# Side-chain replacements in a minibinder against a DUF4920 protein

A tyrosine projecting from a short helix was the most distinctive residue of the site on the target, a DUF4920 domain-containing protein from Flavobacteriales. Beside that helix lay strands bearing both hydrophobic and charged side chains. All structures and outcomes were computed rather than measured, so each effect on binding is a prediction.

Target sequence, possibly one domain of the protein: MKKTLFIIGLGAFVACSNPSGENKETSTIVENFYGEKIDNTNITDYSSVKKEVENNGTSTTKIQGEILSTCAKKGCWMELNVGDDTLMVRFKDYGFFVPKEGVEGKTAIINGEAFFDTLSVELLQHYAEDAGKSSEEILSINEPEYVVAFTADGVIIQD

Starting minibinder: QPPLLKLSKNFTKEEVERRMERVMDAVMERRAEEFGGDEEALDRYGFRFRRYLRLQVRRLEAAQ

Co-folded model of the target and the binder:
Amino acid sequence: MKKTLFIIGLGAFVACSNPSGENKETSTIVENFYGEKIDNTNITDYSSVKKEVENNGTSTTKIQGEILSTCAKKGCWMELNVGDDTLMVRFKDYGFFVPKEGVEGKTAIINGEAFFDTLSVELLQHYAEDAGKSSEEILSINEPEYVVAFTADGVIIQD
Amino acid sequence: QPPLLKLSKNFTKEEVERRMERVMDAVMERRAEEFGGDEEALDRYGFRFRRYLRLQVRRLEAAQ
Repeated sequence: MKKTLFIIGLGAFVACSNPSGENKETSTIVENFYGEKIDNTNITDYSSVKKEVENNGTSTTKIQGEILSTCAKKGCWMELNVGDDTLMVRFKDYGFFVPKEGVEGKTAIINGEAFFDTLSVELLQHYAEDAGKSSEEILSINEPEYVVAFTADGVIIQD
Repeated sequence: QPPLLKLSKNFTKEEVERRMERVMDAVMERRAEEFGGDEEALDRYGFRFRRYLRLQVRRLEAAQ
């Protein structure tokens, strides 16, 4: 039987102010917090967030996904699989960092702002060249790509 | 000569990640001098290039 442990910052007394004891047993989920303290409720489905960015240019929101990678040098960005997309997540003002390794495959919950990042035609052609594409493939690139990006002010990583 | 990102639908997720990381490392090493020590510009190039590589992976997956 798993124990669910939702400890956010405070120790045993927070649990003691709740004598009915909510060990609805019971899984233990260790949550690690980065940046501003956020909670794991009111998570918005990514398809709704993408639609909001399409309609309004931005979305202030909370989403979750699977961590694919983090920045190995400083932990200053994170790749997150949100189902139909892979997001590059950066952290507001470089005010906090995530682990540089050891979190791949874990669930992250991120709060912040989603928006479109633009990959220009020139940039796409440059990247295609770096990836070894043929001249014909490179020259066929004639429109930019708009990708959803995210600037997070708070992150939860669940063990 | 630029490294070639070669992908197959038969590769495991781990093999895809390994191949992407090899391309990332080679490109970042080759481009580092171009940015003249501007680490922020190099980092920005790198995470956008990683995003581009992920688009290539998703295109292969969508093609079945």

The binder approached mainly through its second helix, placing Tyr45, Arg48, Phe49 and Tyr52 around the target's Tyr127. Each variant carried one replacement in the best design so far and was compared with that design. Residues numbered up to 64 below are the binder's, and all higher numbers denote the target.

## 1. p.Arg54Tyr

The first replacement put tyrosine at Arg54, on the second helix, which packed against the target's Glu79 and Thr86 and formed a salt bridge with Glu79. With p.Arg54Tyr, the binder was predicted to bind less avidly, and the variant was dropped. The neutral ring only grazed both residues and could not replace the charge pair.

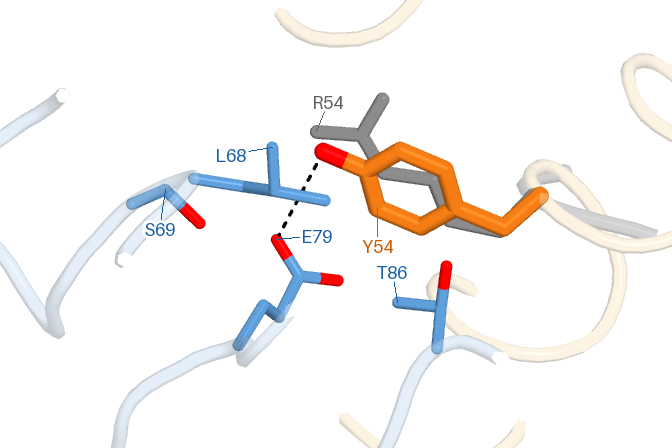
The p.Arg54Tyr replacement near Glu79 and Thr86, with the old side chain in gray, the new in orange and target residues in blue. Dashes in these pictures mark polar contacts in a single prediction; only those that persist from model to model count as bonds in the text.

## 2. p.Arg54Ala

Alanine next replaced the same arginine, the partner of Glu79 and Thr86. There was reason to expect weaker binding, so arginine stayed. The methyl group, presumably too short, made no lasting contact, and the binder's Tyr52 also lost its packing against Leu124.

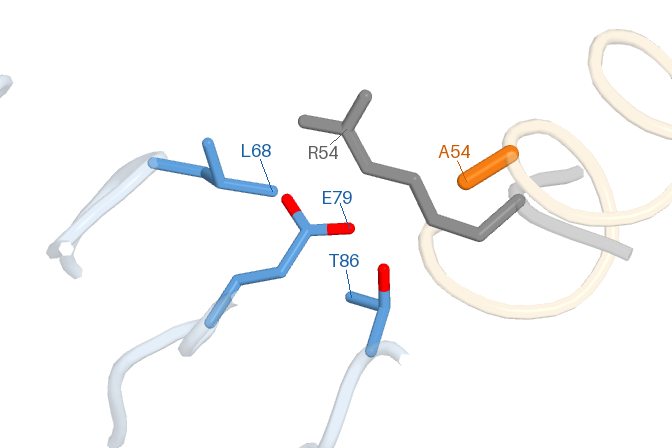
The p.Arg54Ala replacement with the target's Leu68, Glu79 and Thr86.

## 3. p.Arg54Lys

Lysine offered a different positive group in place of Arg54, opposite Glu79 and Thr86. The predicted outlook for binding was negative, and the variant was set aside. Lysine preserved the salt bridge but not the packing, suggesting that arginine's reach and broad guanidinium group mattered in addition to its charge.

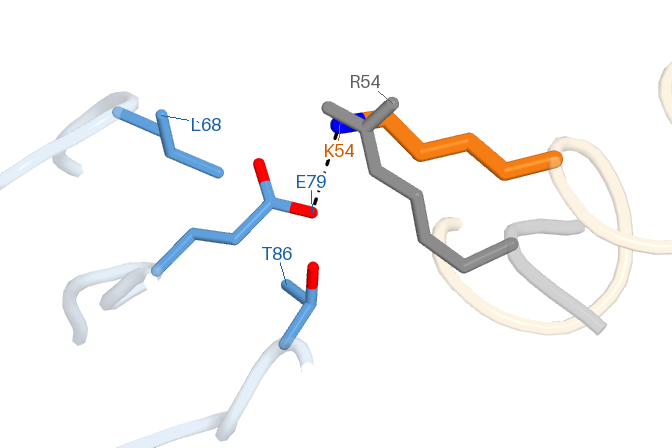
The p.Arg54Lys replacement with the target's Leu68, Glu79 and Thr86.

## 4. p.Phe49Tyr

This replacement added a hydroxyl to Phe49, which rested against Tyr127 and Asp130 on the target's helix. With p.Phe49Tyr, the binder was expected to hold the target less avidly, and phenylalanine was retained. Tyrosine touched the same residues, so the contacts did not explain the decline.

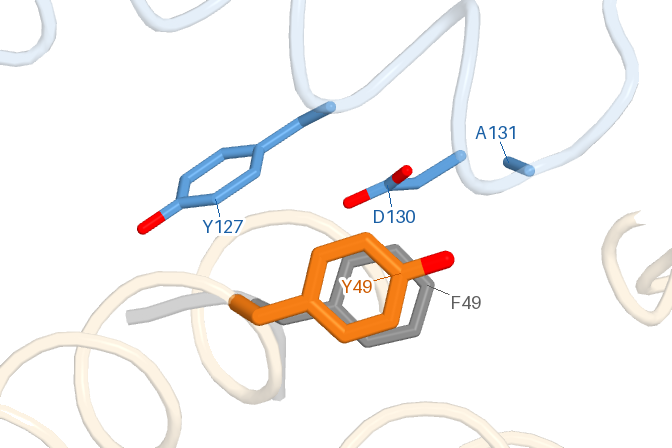
The p.Phe49Tyr replacement beside the target's Tyr127, Asp130 and Ala131.

## 5. p.Leu5Pro

Proline replaced Leu5, a residue of the binder's N-terminal loop whose backbone hydrogen-bonded to that of Ala131. The models gave reason to expect neither stronger nor weaker binding, and leucine stayed. Proline, which lacks an amide hydrogen, made no persistent contact, implying that this peripheral bond contributed little.

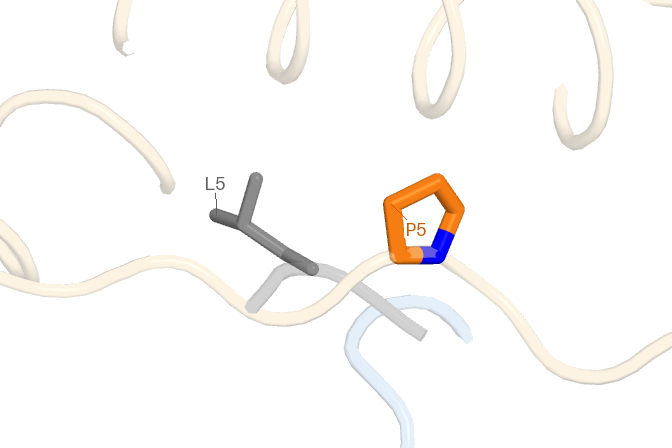
The p.Leu5Pro replacement, with no target residue near enough to be drawn.

## 6. p.Arg44Tyr

Tyrosine was introduced at Arg44, a second-helix residue without stable target contacts. The predicted outlook for binding was strongly positive, and this variant became the best design so far.

The new ring packed against the target's Arg90. Elsewhere, the binder's Glu39 and Glu40 gained salt bridges with Lys74 and Arg90, respectively, although its Glu17 came near the like-charged Glu79. Exchanging a positive charge for an aromatic face probably let this end of the helix settle against a basic patch.

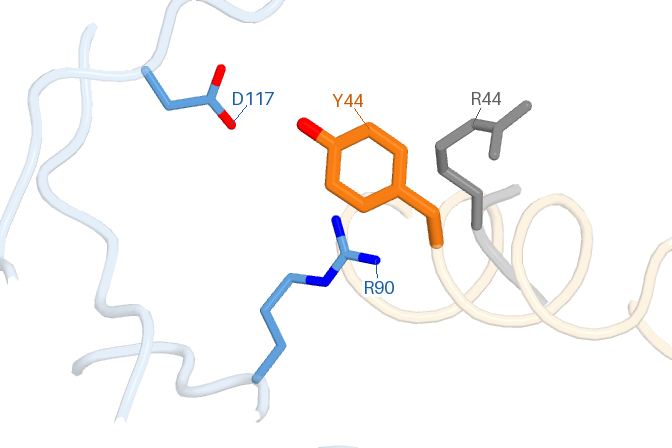
The p.Arg44Tyr replacement with the target's Arg90 and Asp117.

## 7. p.Leu53Met

Methionine replaced Leu53, which only brushed Ala131 from the second helix. In the predictions, the binder then bound less avidly, so the change was discarded. Methionine made no sustained contact, and hydrogen bonds from the binder's Phe49 backbone to Tyr127 and from Arg51 to Thr86 disappeared. Leucine may have helped position the helix indirectly.

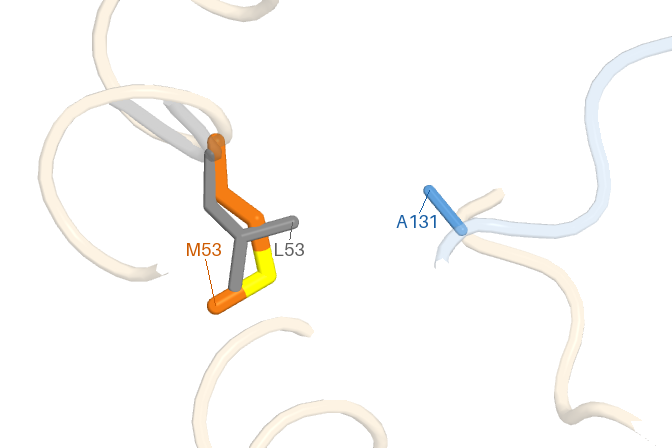
The p.Leu53Met replacement near the target's Ala131.

## 8. p.Arg51Met

Methionine was next placed at Arg51, which formed a salt bridge with Asp85, hydrogen-bonded to Thr86 and packed against Met88 and Val147. There was reason to expect stronger binding, and the replacement joined Tyr44 in the best design so far.

Methionine gave up the polar bonds but nestled among Met88, Asp117, Leu119, Val147 and Ala149. This largely hydrophobic surface probably suited a flexible, nonpolar chain better than a charge that is costly to strip of water. Some hydrogen bonds elsewhere were lost, while the binder's Met24 gained contact with Trp77 and its Tyr44 hydrogen-bonded to Asp117.

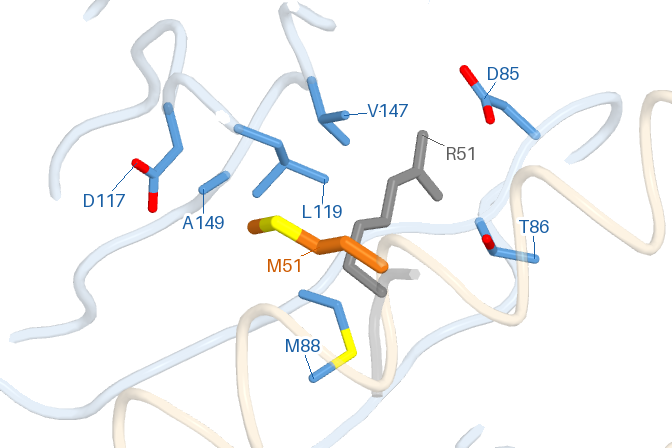
The p.Arg51Met replacement among the target's Asp85, Thr86, Met88, Asp117, Leu119, Val147 and Ala149.

## 9. p.Arg50Trp

Tryptophan replaced Arg50, which lay against Trp77, Glu79 and Met88 and formed a salt bridge with Glu79. The computed outlook for binding was negative, and the variant was not kept. The indole still touched Trp77 and Met88 and hydrogen-bonded to Glu79. However, the binder's Met51 and Arg54 lost packing against Ala149 and Thr86, respectively, perhaps because the bulky ring displaced the helix.

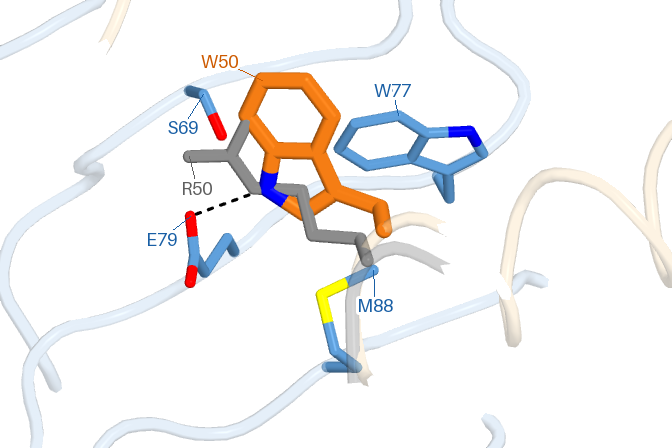
The p.Arg50Trp replacement with the target's Ser69, Trp77, Glu79 and Met88.

## 10. p.Arg50Tyr

Tyrosine was then substituted for Arg50, facing Trp77, Glu79 and Met88. With p.Arg50Tyr, the binder was predicted to bind far less avidly, and arginine remained. The ring touched Trp77 and Met88 but made no bond to Glu79, while the binder's Tyr44 and Arg48 each lost a contact with Asp117. Rigid bulk and an unpartnered glutamate may have compounded each other.

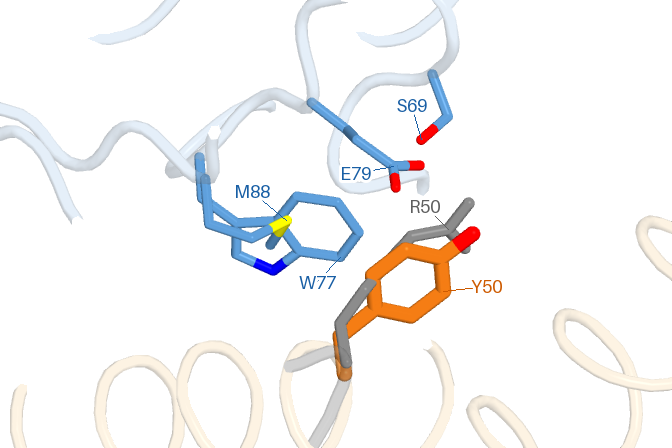
The p.Arg50Tyr replacement with the target's Ser69, Trp77, Glu79 and Met88.

## 11. p.Arg50Asn

Asparagine put a small, neutral amide in place of Arg50 and its contacts with Trp77, Glu79 and Met88. Binding was expected to be about the same, so the best design so far stood. Asparagine kept the packing against Trp77 and Met88 and hydrogen-bonded to Glu79. The salt bridge thus appeared dispensable, provided that Glu79 had a polar partner without a bulky ring.

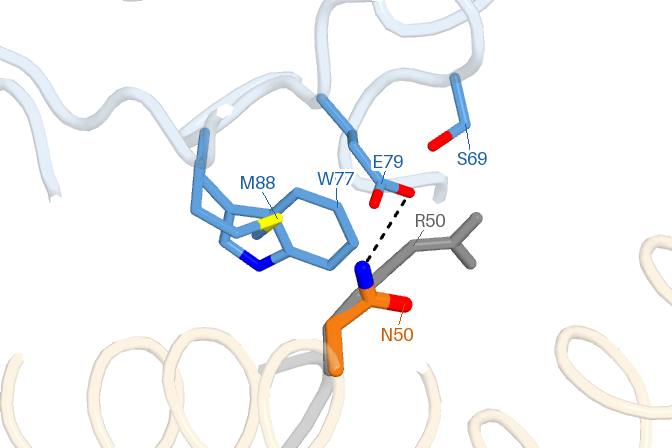
The p.Arg50Asn replacement with the target's Ser69, Trp77, Glu79 and Met88.

## 12. p.Leu55Tyr

Tyrosine replaced Leu55, which packed against Glu145 and Val147 on a target strand. The predicted outlook for binding was strongly negative, and leucine was kept. Tyrosine touched only Glu145, and more distant contacts, including that of the binder's Met24 with Trp77, were lost. The ring was probably too large to sit against Val147 without shifting the binder.

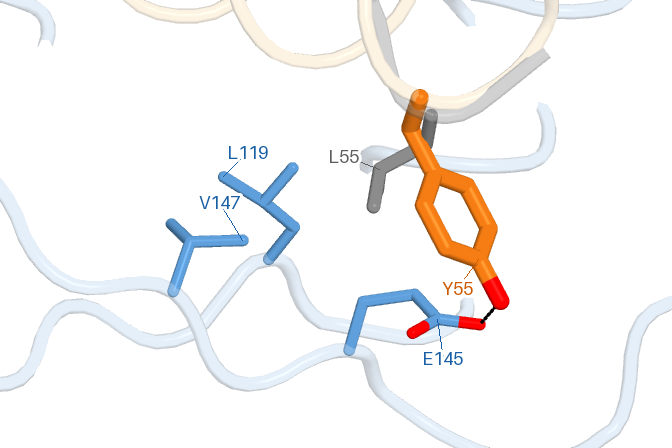
The p.Leu55Tyr replacement near the target's Leu119, Glu145 and Val147.

## 13. p.Phe47Leu

Leucine replaced Phe47, whose ring spanned Trp77, Met88, Val89, Arg90 and Ala149. The resulting binder was modelled as binding less avidly and was not carried forward. Leucine no longer reached Val89 or Ala149, suggesting that it underfilled this part of the sheet.

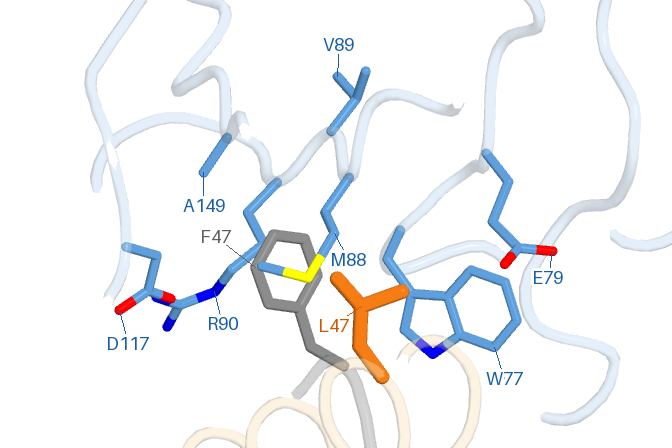
The p.Phe47Leu replacement among the target's Trp77, Met88, Val89, Arg90 and Ala149.

## 14. p.Glu17Ile

Isoleucine replaced Glu17, on the first helix, whose negative charge lay near the target's Glu79. There was reason to expect little change in binding, and glutamate stayed. Isoleucine removed the like-charge pairing but made no regular contact of its own. The repulsion may have been mild, perhaps offset by the binder's Arg50 and Arg54.

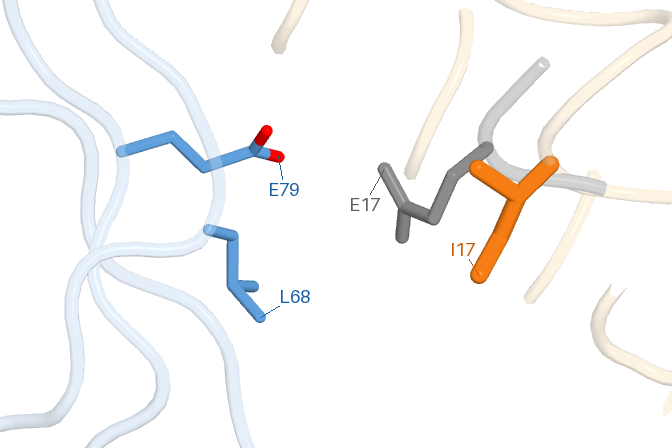
The p.Glu17Ile replacement near the target's Leu68 and Glu79.

## 15. p.Arg48Asn

Asparagine replaced Arg48, which packed against Asp117, Leu119, Leu123 and Tyr127, formed a salt bridge with Asp117 and hydrogen-bonded to the Thr118 backbone. The computed outlook for binding was negative, so arginine was retained. Asparagine touched only Tyr127, and the backbones of the binder's Tyr45 and Phe49 lost their hydrogen bonds to that residue. It was apparently too short to link the target's strand and helix.

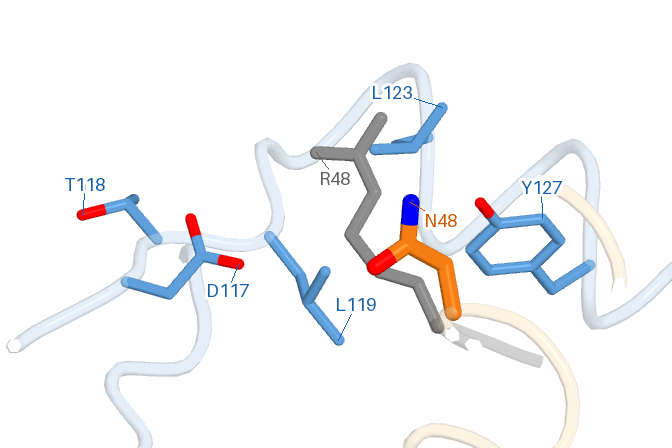
The p.Arg48Asn replacement with the target's Asp117, Thr118, Leu119, Leu123 and Tyr127.

## 16. p.Phe47Met

Methionine was substituted for Phe47, over the patch of Trp77, Met88, Val89, Arg90 and Ala149. With p.Phe47Met, the binder was predicted to bind less avidly, and the variant was dropped. Like leucine, methionine missed Val89 and Ala149. Both results pointed to a preference for a broad, flat ring over hydrophobicity alone.

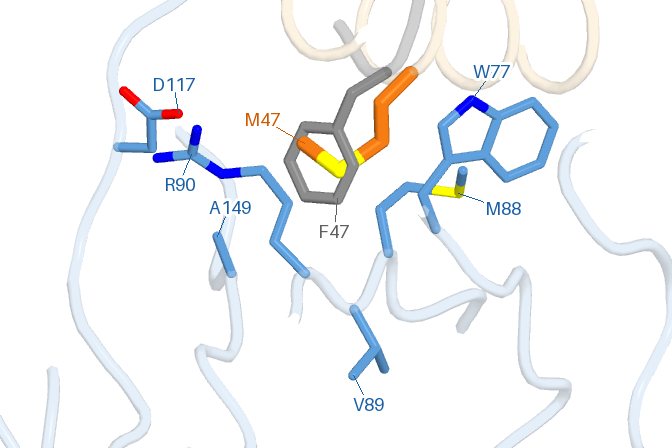
The p.Phe47Met replacement among the target's Trp77, Met88, Val89, Arg90 and Ala149.

## 17. p.Gln56Glu

Glutamate replaced Gln56, which made only glancing contact with Lys133 in a target loop. Binding was expected to be essentially unchanged, and the replacement was not adopted. Glutamate did form a salt bridge with Lys133, but competition from water at this edge of the interface may have cancelled any benefit.

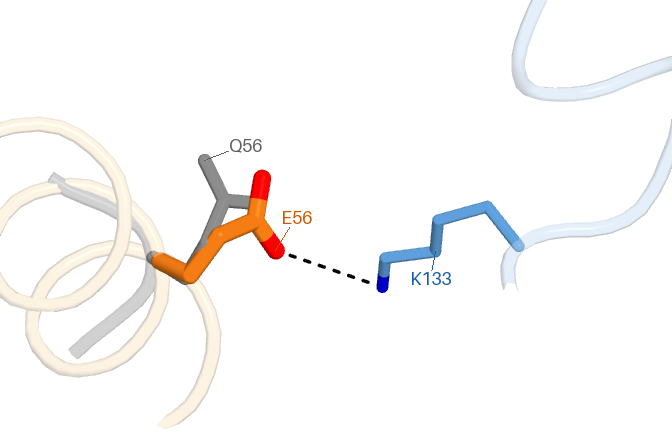
The p.Gln56Glu replacement beside the target's Lys133.

## 18. p.Tyr45Arg

Arginine replaced Tyr45, which packed against Tyr127, hydrogen-bonded to it through the backbone and also hydrogen-bonded to Asp130. The predicted outlook for binding was negative, and tyrosine stayed. Arginine still touched Tyr127 and gained a salt bridge with Asp130 and a hydrogen bond to His126. However, the backbone bond vanished, as did contacts made by the binder's Tyr44, Phe47 and Arg48. The rigid ring may have held this stretch in register.

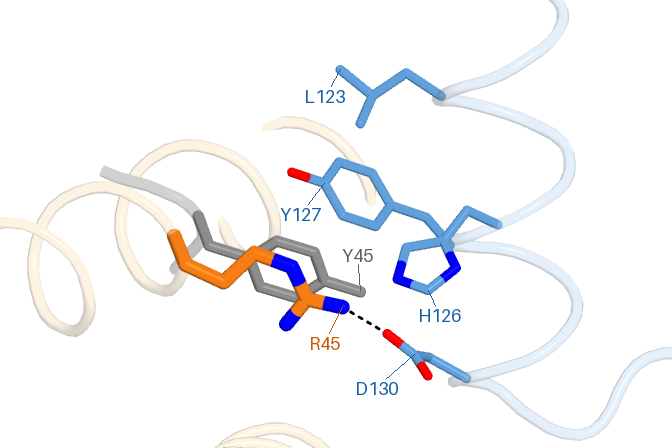
The p.Tyr45Arg replacement with the target's Leu123, His126, Tyr127 and Asp130.

## The resulting design and the preferences of the site

The best design overall carried p.Arg44Tyr and p.Arg51Met. It was predicted to bind far better than the starting design, and its interface was modelled with confidence.

Final sequence: QPPLLKLSKNFTKEEVERRMERVMDAVMERRAEEFGGDEEALDYYGFRFRMYLRLQVRRLEAAQ

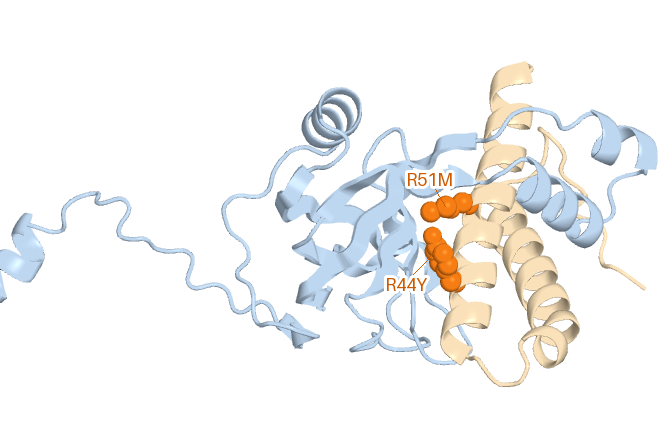
The final complex, with the target in pale blue, the binder in pale orange and side chains differing from the start as orange spheres.

The predictions favored an interface carried by the binder's second helix. Over the target's sheet, they preferred tyrosine at position 44 against Arg90, phenylalanine at 47 across Trp77 and Met88, methionine at 51 among Leu119, Val147 and Ala149, and leucine at 55 against Val147. Around Tyr127, they preferred tyrosine at 45, phenylalanine at 49 and the long arginine at 48, reaching Asp117. Glu79 was best served by arginine at 54 and either arginine or asparagine at 50, while leucine at 53 appeared to give indirect support.

The changes to avoid, according to these models, were aromatic rings at 50, 54 or 55, aliphatic side chains at 47, shortening at 48 or 54, and arginine at 44, 45 or 51. Replacements at the peripheral positions 5, 17 and 56 made little difference. Overall, the predictions favored a close fit to the hydrophobic sheet and Tyr127 over additional salt bridges.